Antibody Fv variants against a MerR family transcriptional regulator

The binder covered a mostly helical surface of a MerR family transcriptional regulator from Bacillota. One part was an acidic stretch at the N-terminus, and the other was a later helix bearing charged and hydrophobic side chains. All structures and binding effects described here came from computational prediction, and none was measured.

Target sequence, possibly a single domain of the protein: MTLREICETLEVSRRAIQGYENAGLVKATGRNKYGHLLYDDKAKERIAKIRFYQQLGLSIADITSIIDAPNQVVRNVLEQQVQKLVKEQMKMDDLIKEANQIIDRLKNENDK

Starting Fv: VH: QVQLQESGPGLVAPSQSLSITCTVSGFSESIPSVNWVRQPPGKGLEWLGMILSSGNTYYNSALKSRLSISKDNSKSQVFLKMNSLHTDDTARYYCARSKHLAFAYWGQGTTLTVSS VL: DIVLTQSPASLSASVGETVTITCRASGNIVGLLAWYQQKQGKSPQLLVYYGSRLLDGVPSRFSGSGSGTQYSLKINSLQPDDFGSYYCQHLLVLPLTFGGGTKLEIK

Predicted starting complex, target first:
């Protein structure tokens, strides 16, 4: 598949794939007769894996450290990421409470 | 809103050829990627192949020798062609479009019966 | 090719029960798994994408889970409208294969 086709089928941006290549996480497999970059199934699988880790909130640096690492290393990094996401969820819950209190106050002011 | 609608001959004799049309609407530029799926009566779903926005086609290797997918952007149509039909090709044929890395949009399907 | 093994192939349950359907992949599909519901005589309808994300408008009693090679669809408190067939599909590499299906019938 060409770069454009990878972007279409994996729903990733061209910029994202270029960023992965610049970080050394993935490499195009070749070029077609028009000079377009080609990616084989292994490259596609690797891009999908990188995208999955990014969707969990891992940085490119984190992904570089775990993409080829043993399962124990991957597990440790993901456990830390889960703890971070739980803290962010708690912050969002607090923000929702604060916004609802303001909404309730404004409703009472409009009734006056 | 993306919509897909299949149309086909309904009944075809063995050894003949099939052409099913998927009419796509609700897009603003070129036809997006389209997948073909079939389902024999009382059985599961089988992915047949796809055509990408580039026009490049990819097929299920088990059926590749008999399948051809093409499109006509001016008519907003995608075509599935299958040669050398068997009674085993009797199925409901669907076209589907991906979003969120899943087939989020399906046509209603068209039934093909292969019988003498 | 990545093969998806769904289990059970059929399941009988009563309204109000909770059921779980499993999908096992022959290789790591990196969470690129979808679940579909198909009612008799109708087209498949997407329920879950990315293994666990619920499509807008799908009742919250449906949930997907799993990672790597093991995925599940759970239906809490079954409703009459939930009876039909369920399929998993991976979307990692070609061919984009489906599981064999699970028929959920009223007891």
């Amino acid at each position: 598949m060409t770069l454009r086709e990878i972007c279409e089928t994996l729903e990733v941006s061209r910029r994202a794939i270029q960023g992965y290549e610049n970080a050394g996480l993935v490499k195009a497999t070749g070029r077609n007769k028009y000079g377009h970059l080609l990616y084989d199934d292994k490259a596609k699988e690797r891009i999908a894996k990188i995208r999955f880790y990014q969707q969990l909130g891992l940085s490119i640096a984190d992904i570089t450290s775990i993409i080829d690492a043993p399962n124990q290393v991957v597990r440790n990094v993901l456990e830390q990421q889960v703890q971070k996401l739980v803290k962010e969820q708690m912050k969002m819950d607090d923000l929702i409470k604060e916004a609802n209190q303001i909404i309730d106050r404004l409703k009472n002011e409009n009734d006056k | 809103q993306v919509q897909l609608q299949e149309s086909g001959p309904g009944l075809v004799a063995p050894s003949q050829s099939l052409s099913i049309t998927c009419t796509v609407s609700g897009f603003s530029e070129s036809i997006p990627s389209v997948n073909w799926v079939r389902q024999p009566p009382g059985k599961g779903l089988e992915w047949l192949g796809m055509i990408l926005s580039s026009g490049n086609t990819y097929y299920n290797s088990a059926l590749k020798s008999r399948l051809s997918i093409s499109k006509d952007n001016s008519k907003s149509q995608v075509f599935l062609k299958m040669n050398s039909l068997h009674t085993d090709d009797t199925a409901r044929y669907y076209c589907a479009r991906s979003k969120h890395l899943a087939f989020a949009y399906w046509g209603q399907g068209t039934t093909l019966t292969v019988s003498s | 090719d990545i093969v998806l093994t769904q289990s059970p192939a059929s399941l009988s349950a009563s309204v109000g029960e909770t059921v779980t359907i499993t999908c096992r992949a022959s290789g790591n599909i990196v969470g690129l798994l979808a679940w579909y519901q198909q009612k008799q005589g109708k087209s498949p309808q997407l329920l879950v994408y990315y293994g666990s994300r619920l499509l807008d408008g799908v009742p919250s009693r449906f949930s997907g889970s799993g990672s790597g090679t093991q995925y599940s669809l759970k239906i809490n408190s079954l409703q009459p409208d939930d009876f039909g067939s369920y399929y998993c599909q991976h979307l990692l590499v070609l061919p984009l294969t489906f599981g064999g299906g699970t028929k959920l019938e009223i007891k």

Residues are numbered sequentially along each chain, without an antibody numbering scheme. Binder residues are marked heavy or light, and unmarked residues belong to the target. In the starting model, the heavy chain lay against M1, E5, E8, T9, L10 and E11, while the light chain reached M1, D41, E45, K49, R51, F52 and Q55. Each variant was made from, and compared with, the best design up to that point, called the parent sequence.

Variant 1. The predicted consequence of heavy S53G with light L92Y was greatly weakened binding. In the parent, heavy S53 in CDR-H2 had hydrogen-bonded to E8 through both side chain and backbone, and light L92 in CDR-L3 had rested on E45. Glycine removed the hydroxyl, and tyrosine put a large ring beside the target helix. Either could have done the damage, but the variant had no reliable pose to inspect. The parent was kept.

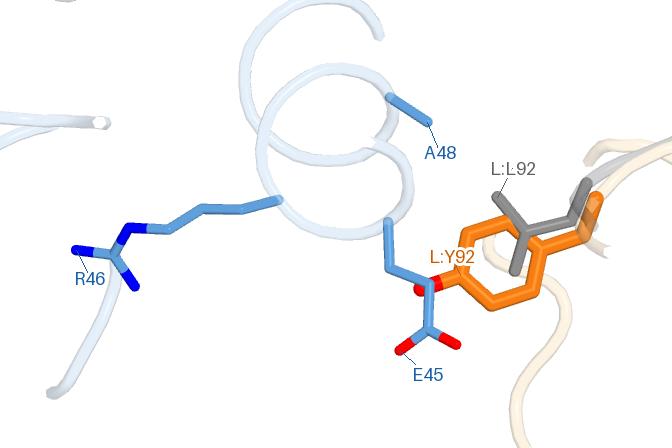
Light L92Y laid onto the parent's pose near target E45, R46 and A48, with the old side chain gray, the new one orange and target residues blue. Only one of the repeated predictions is pictured each time, with dashes for its possible hydrogen bonds; the text counts only contacts that most of the models share.

Variant 2. Taken together, heavy Y58F and light L94I appeared to disfavor binding in the prediction. Heavy Y58 in CDR-H2 had touched M1 and hydrogen-bonded to E5, and light L94 in CDR-L3 had also touched M1. Phenylalanine lacks the hydroxyl that suits a glutamate, while isoleucine branches closer to the backbone than leucine. The missing hydroxyl was a plausible cause, though the pose was too uncertain to confirm it. Both mutations were dropped.

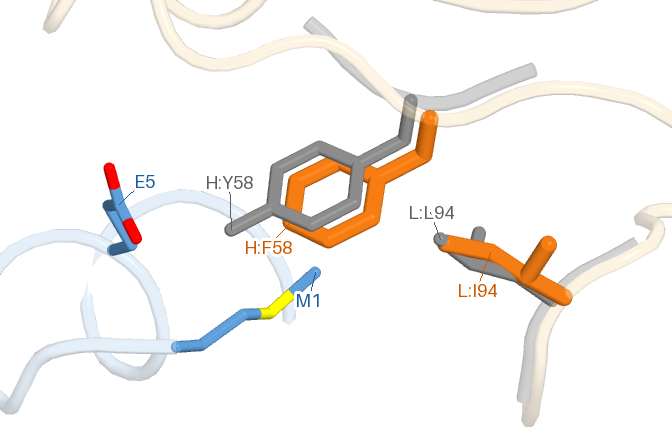
Heavy Y58F and light L94I beside target M1 and E5.

Variant 3. The light Y50V, light L92N variant was predicted to be a much weaker binder than the parent sequence. Light Y50 in CDR-L2 had lain against R51 and Q55, with a hydrogen bond to R51. Valine had neither that reach nor a polar group, and asparagine replaced the leucine on E45 with a small amide. Lost packing at either site may have been responsible, but no dependable pose emerged. The parent stood.

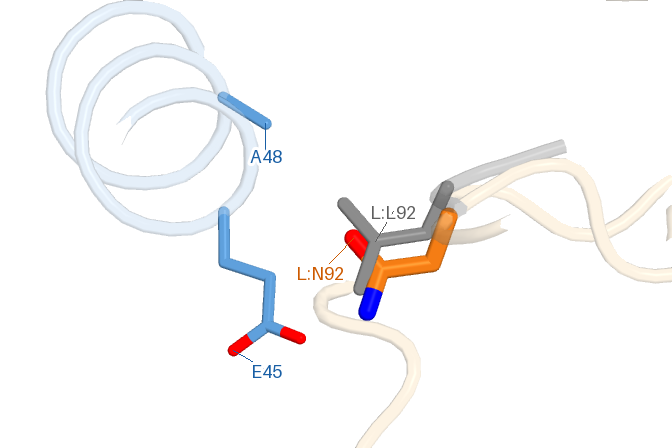
Light L92N laid onto the parent's pose near target E45 and A48.

Variant 4. The predicted consequence of light V30F with light L32Y, both in CDR-L1, was strengthened binding. Light F30 kept the valine's contacts with K49 and F52 and added A48. Light L32 had only grazed L10 and A48, whereas the tyrosine settled against them and hydrogen-bonded to the L10 backbone. Heavy S54 also gained packing on E5, while the bonds from the heavy S33 backbone to E8 and from light Y50 to R51 disappeared. Fuller contact across the two target segments probably outweighed those losses, although neither mutation was tested alone. This became the parent sequence.

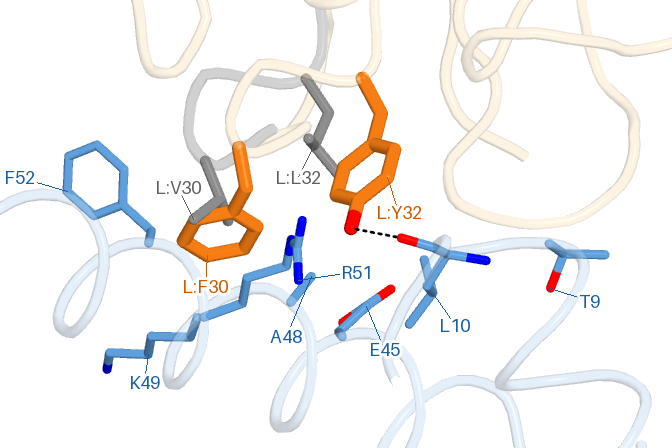
Light V30F and L32Y among target L10, A48, K49, R51 and F52.

Variant 5. As a pair, heavy Y58K and light L92F appeared to disfavor predicted binding strongly. In this parent, heavy Y58 lay on M1 and E5 and bonded to E5, while light L92 rested on E45 with its backbone bonded to K44. Lysine might have complemented E5, but it gave up the flat ring, and phenylalanine may have been too bulky in place of leucine. The model could not place the binder with confidence, and neither mutation was retained.

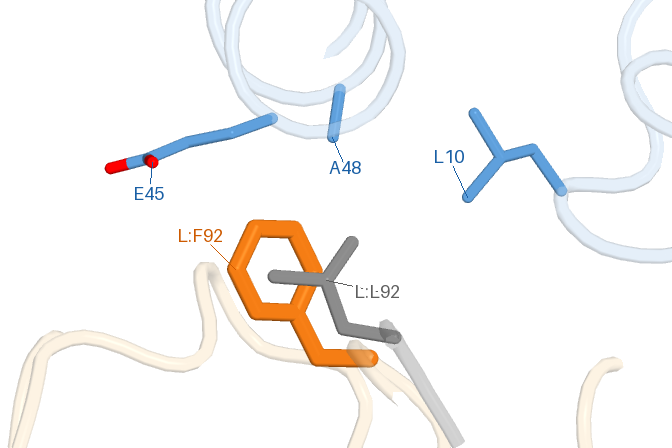
Light L92F near target L10, E45 and A48.

Variant 6. The light Y32N, light L92V variant was expected to bind far more weakly than the parent sequence. Asparagine was probably too short to reproduce the tyrosine's packing on L10 and A48 or its bond to the L10 backbone. Valine likewise shortened the side chain that had met E45. These remained inferences, since no trustworthy pose was obtained. The parent was unchanged.

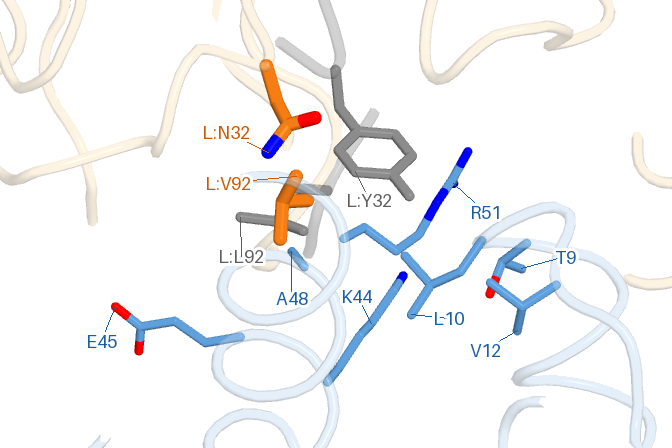
Light L92V and Y32N near target L10, K44, E45, A48 and R51.

Variant 7. The computed consequence of heavy P32S with light G31M was stronger binding. Neither original residue had made steady contact with the target. Light M31 in CDR-L1 now lay against F52, which light F30 had released, and methionine's flexible, nonpolar side chain suits an aromatic face. Heavy S32 in CDR-H1 only brushed E8, but its neighbor heavy S33 regained a backbone bond to E8, perhaps because the loop was freer without proline. The gain came despite light R53 approaching the similarly charged R51, and could not be assigned to one mutation. Both were carried forward.

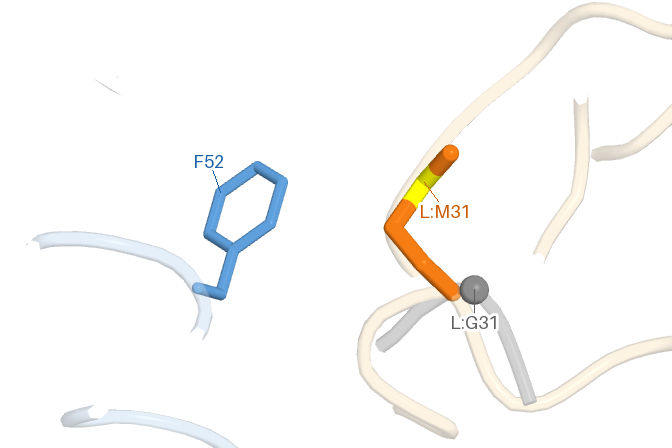
Light G31M beside target F52.

Variant 8. In combination, heavy S54D and light F30V appeared strongly unfavorable to modelled binding. Heavy S54 in CDR-H2 had touched and hydrogen-bonded to E5, and light F30 had covered A48 and K49. Aspartate brought a negative charge toward the glutamate, and valine offered less surface than phenylalanine. With no reliable pose, it was unclear whether either effect explained the result. The parent was kept.

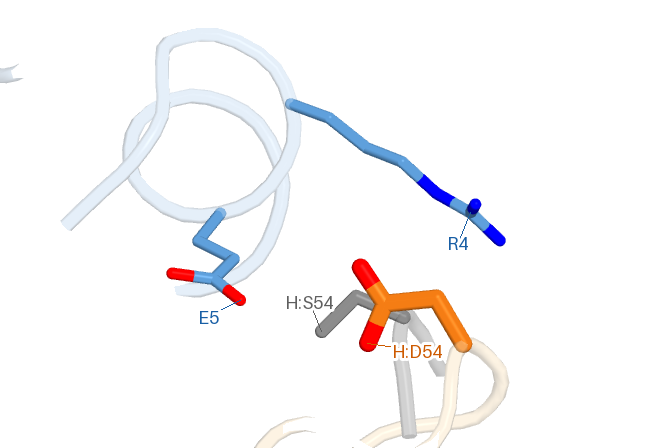
Heavy S54D laid onto the parent's pose near target R4 and E5.

Variant 9. The heavy H100K, light Y32M variant was about equal to the parent sequence in predicted binding. Heavy position 100 in CDR-H3 bonded to E11 through its backbone with either side chain, which may explain the tolerance there. Light M32 still touched L10 but lost the tyrosine's packing on A48 and its bonds to R51 and the L10 backbone. A heavy S53 backbone bond to R4 also vanished, as did the close approach of light R53 to R51. Relief of that repulsion may have offset the losses. The variant was not adopted.

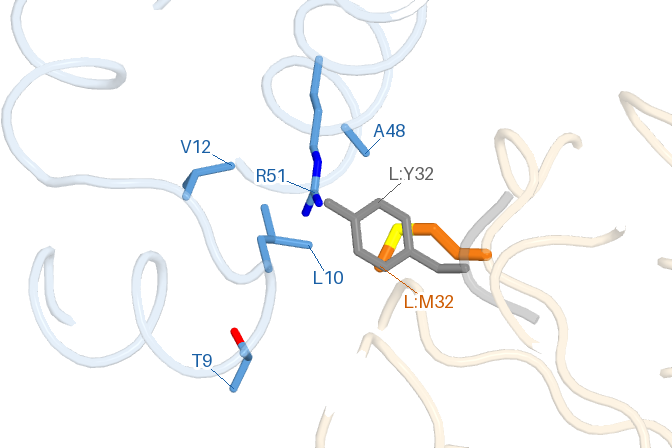
Light Y32M near target L10, A48 and R51.

Variant 10. The predicted consequence of light Y50H, L92Q and L94Y was a large loss of binding. Light Y50 had lain on R51 and Q55 and bonded to Q55, light L92 had met K44 and E45, and light L94 had touched M1. The mutations shortened the first side chain, made the second polar and enlarged the third. No convincing pose was found, so their effects could not be separated. All were discarded.

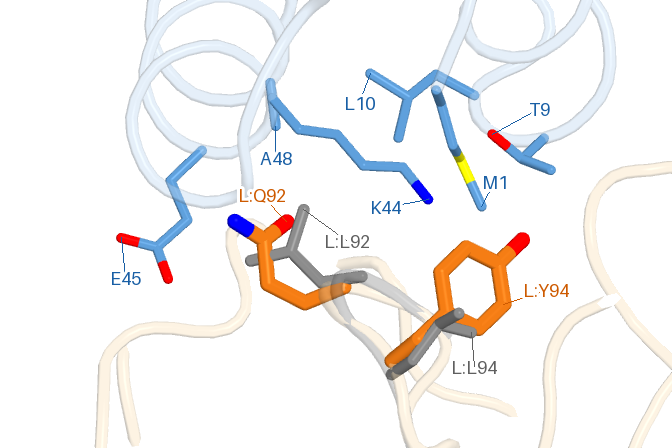
Light L92Q and L94Y laid onto the parent's pose near target M1, K44, E45 and A48.

Variant 11. Taken together, heavy S54D, heavy A102G and light F30V appeared to favor binding in the model. Heavy D54 lost the serine's bond to E5 and sat close to that like charge, but it packed on both E5 and the positive R4. Light V30 kept contact with A48 and K49. Backbone bonds from heavy S33 to E8 and heavy S53 to R4 were lost. This variant differed from variant 8 only by heavy A102G in CDR-H3, so that mutation accounted for the reversal in this background. Neither alanine nor glycine steadily touched the target, and the contacts did not explain the gain, though glycine may have let the loop settle differently. This became the parent sequence.

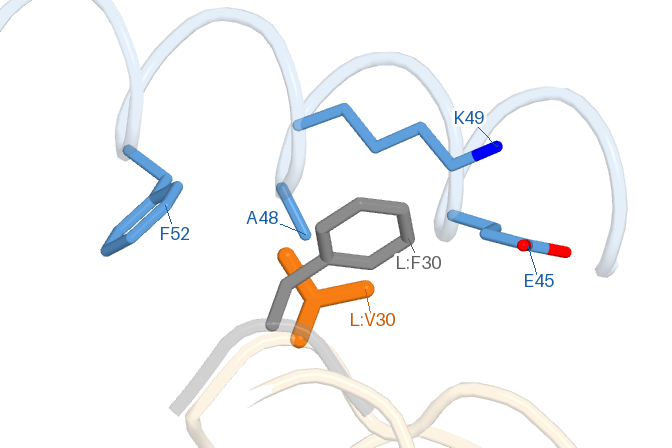
Light F30V near target E45, A48, K49 and F52.

Variant 12. The heavy S53H, light V30L variant was computed to be a weaker binder than the parent sequence. Histidine kept the backbone bond to E8 but lost the serine's side-chain bonds to R4 and E8, and neighboring heavy D54 came off R4. Light L30 touched A48 and K49 as valine had. Heavy S33 gained bonds to E8, and light V93 shifted from D41 to E45. The disruption around R4 and E8 seemed the likelier cause, and the parent was retained.

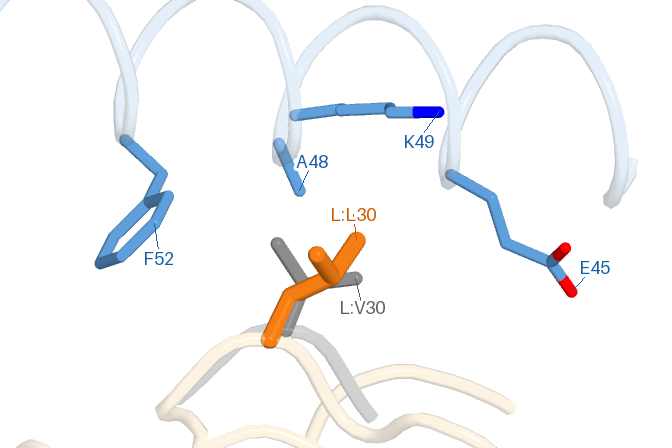
Light V30L near target E45, A48, K49 and F52.

Variant 13. The expected consequence of light Y32N with light Y50R was much weaker binding. Light N32 hardly reached L10 and A48, and the bonds to R51 and the L10 backbone were gone. Light R50 still bonded to Q55 but no longer packed on it, and it placed a positive charge near R51. Poorer packing and charge repulsion probably both contributed, and a restored heavy S33 backbone bond to E8 did not compensate. Neither mutation was kept.

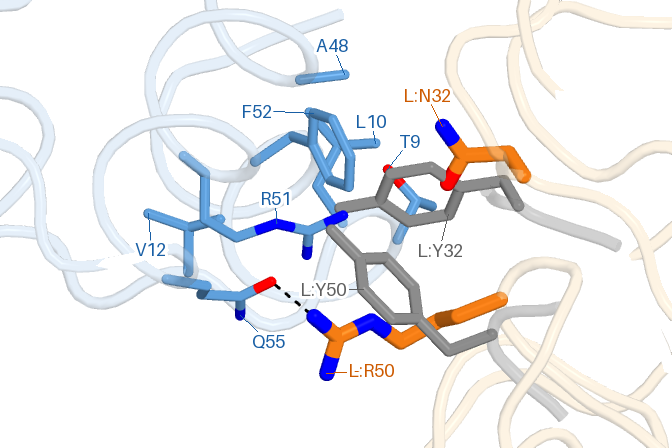
Light Y32N and Y50R near target L10, A48, R51 and Q55.

Variant 14. Jointly, heavy L52D and heavy D54P appeared to disfavor predicted binding by a wide margin. Heavy L52 in CDR-H2 had lain across E5, E8 and T9, and heavy D54 against R4 and E5. Aspartate at heavy position 52 would have traded nonpolar packing for a charge between glutamates, and proline may have distorted the loop. The pose was too doubtful to test either idea. The parent stood.

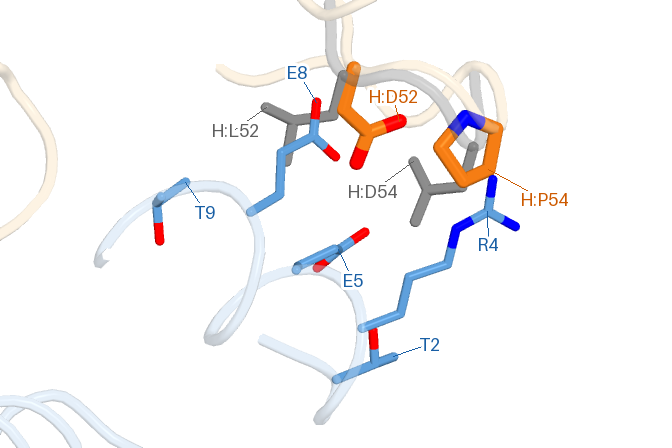
Heavy L52D and D54P laid onto the parent's pose near target R4, E5, E8 and T9.

Variant 15. The heavy S53G, light V30A variant was modelled as a far weaker binder than the parent sequence. Glycine removed the hydroxyl that had bonded to R4 and E8, and alanine left less side chain to meet A48 and K49. No reliable pose was obtained, but the result agreed with variants 1 and 12, which had also replaced heavy S53. Both mutations were dropped.

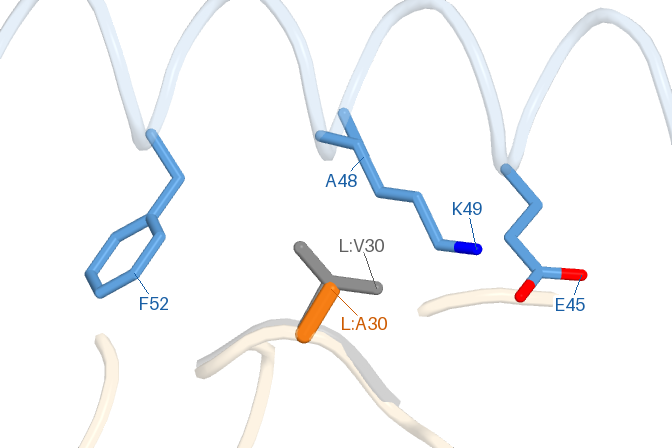
Light V30A laid onto the parent's pose near target E45, A48, K49 and F52.

The best design overall was variant 11: VH: QVQLQESGPGLVAPSQSLSITCTVSGFSESISSVNWVRQPPGKGLEWLGMILSDGNTYYNSALKSRLSISKDNSKSQVFLKMNSLHTDDTARYYCARSKHLGFAYWGQGTTLTVSS VL: DIVLTQSPASLSASVGETVTITCRASGNIVMYLAWYQQKQGKSPQLLVYYGSRLLDGVPSRFSGSGSGTQYSLKINSLQPDDFGSYYCQHLLVLPLTFGGGTKLEIK

It differed from the start by heavy P32S, S54D and A102G and light G31M and L32Y, with light position 30 back at valine. Its predicted binding was far better than that of the starting Fv, and the modelled interface was moderately confident.

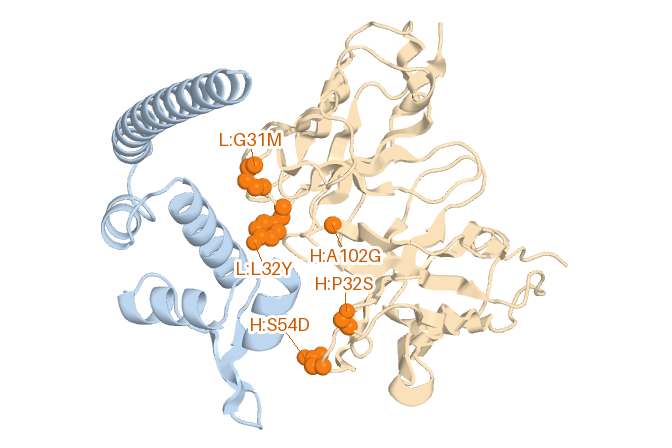
The whole final complex, with the target pale blue, the binder pale orange and side chains that differ from the start as orange spheres.

Because mutations always came in groups, most preferences for this target were inferred. On the N-terminal stretch, the predictions favored leucine at heavy 52 across E5, E8 and T9, a small hydroxyl at heavy 53 for R4 and E8, and tyrosine at heavy 58 for M1 and E5. Heavy N56 also bonded to E5, and the backbones of heavy H100 and L101 held E11. Aspartate at heavy 54 and valine at light 30 were favored in combination with glycine at heavy 102, but not without it.

On the later helix, the predictions favored valine or phenylalanine at light 30 for A48 and K49, methionine at light 31 for F52, and tyrosine at light 50 for Q55. Light 32 suited a long side chain reaching L10, with tyrosine making the fullest contact and methionine tolerated alongside heavy H100K. Leucines at light 92 and 94 covered E45 and M1. Every variant that replaced heavy S53, heavy Y58, light Y50, light L92 or light L94 fared worse. The predictions also argued against asparagine at light 32, a negative charge at heavy 52 and a positive charge at light 50 beside R51.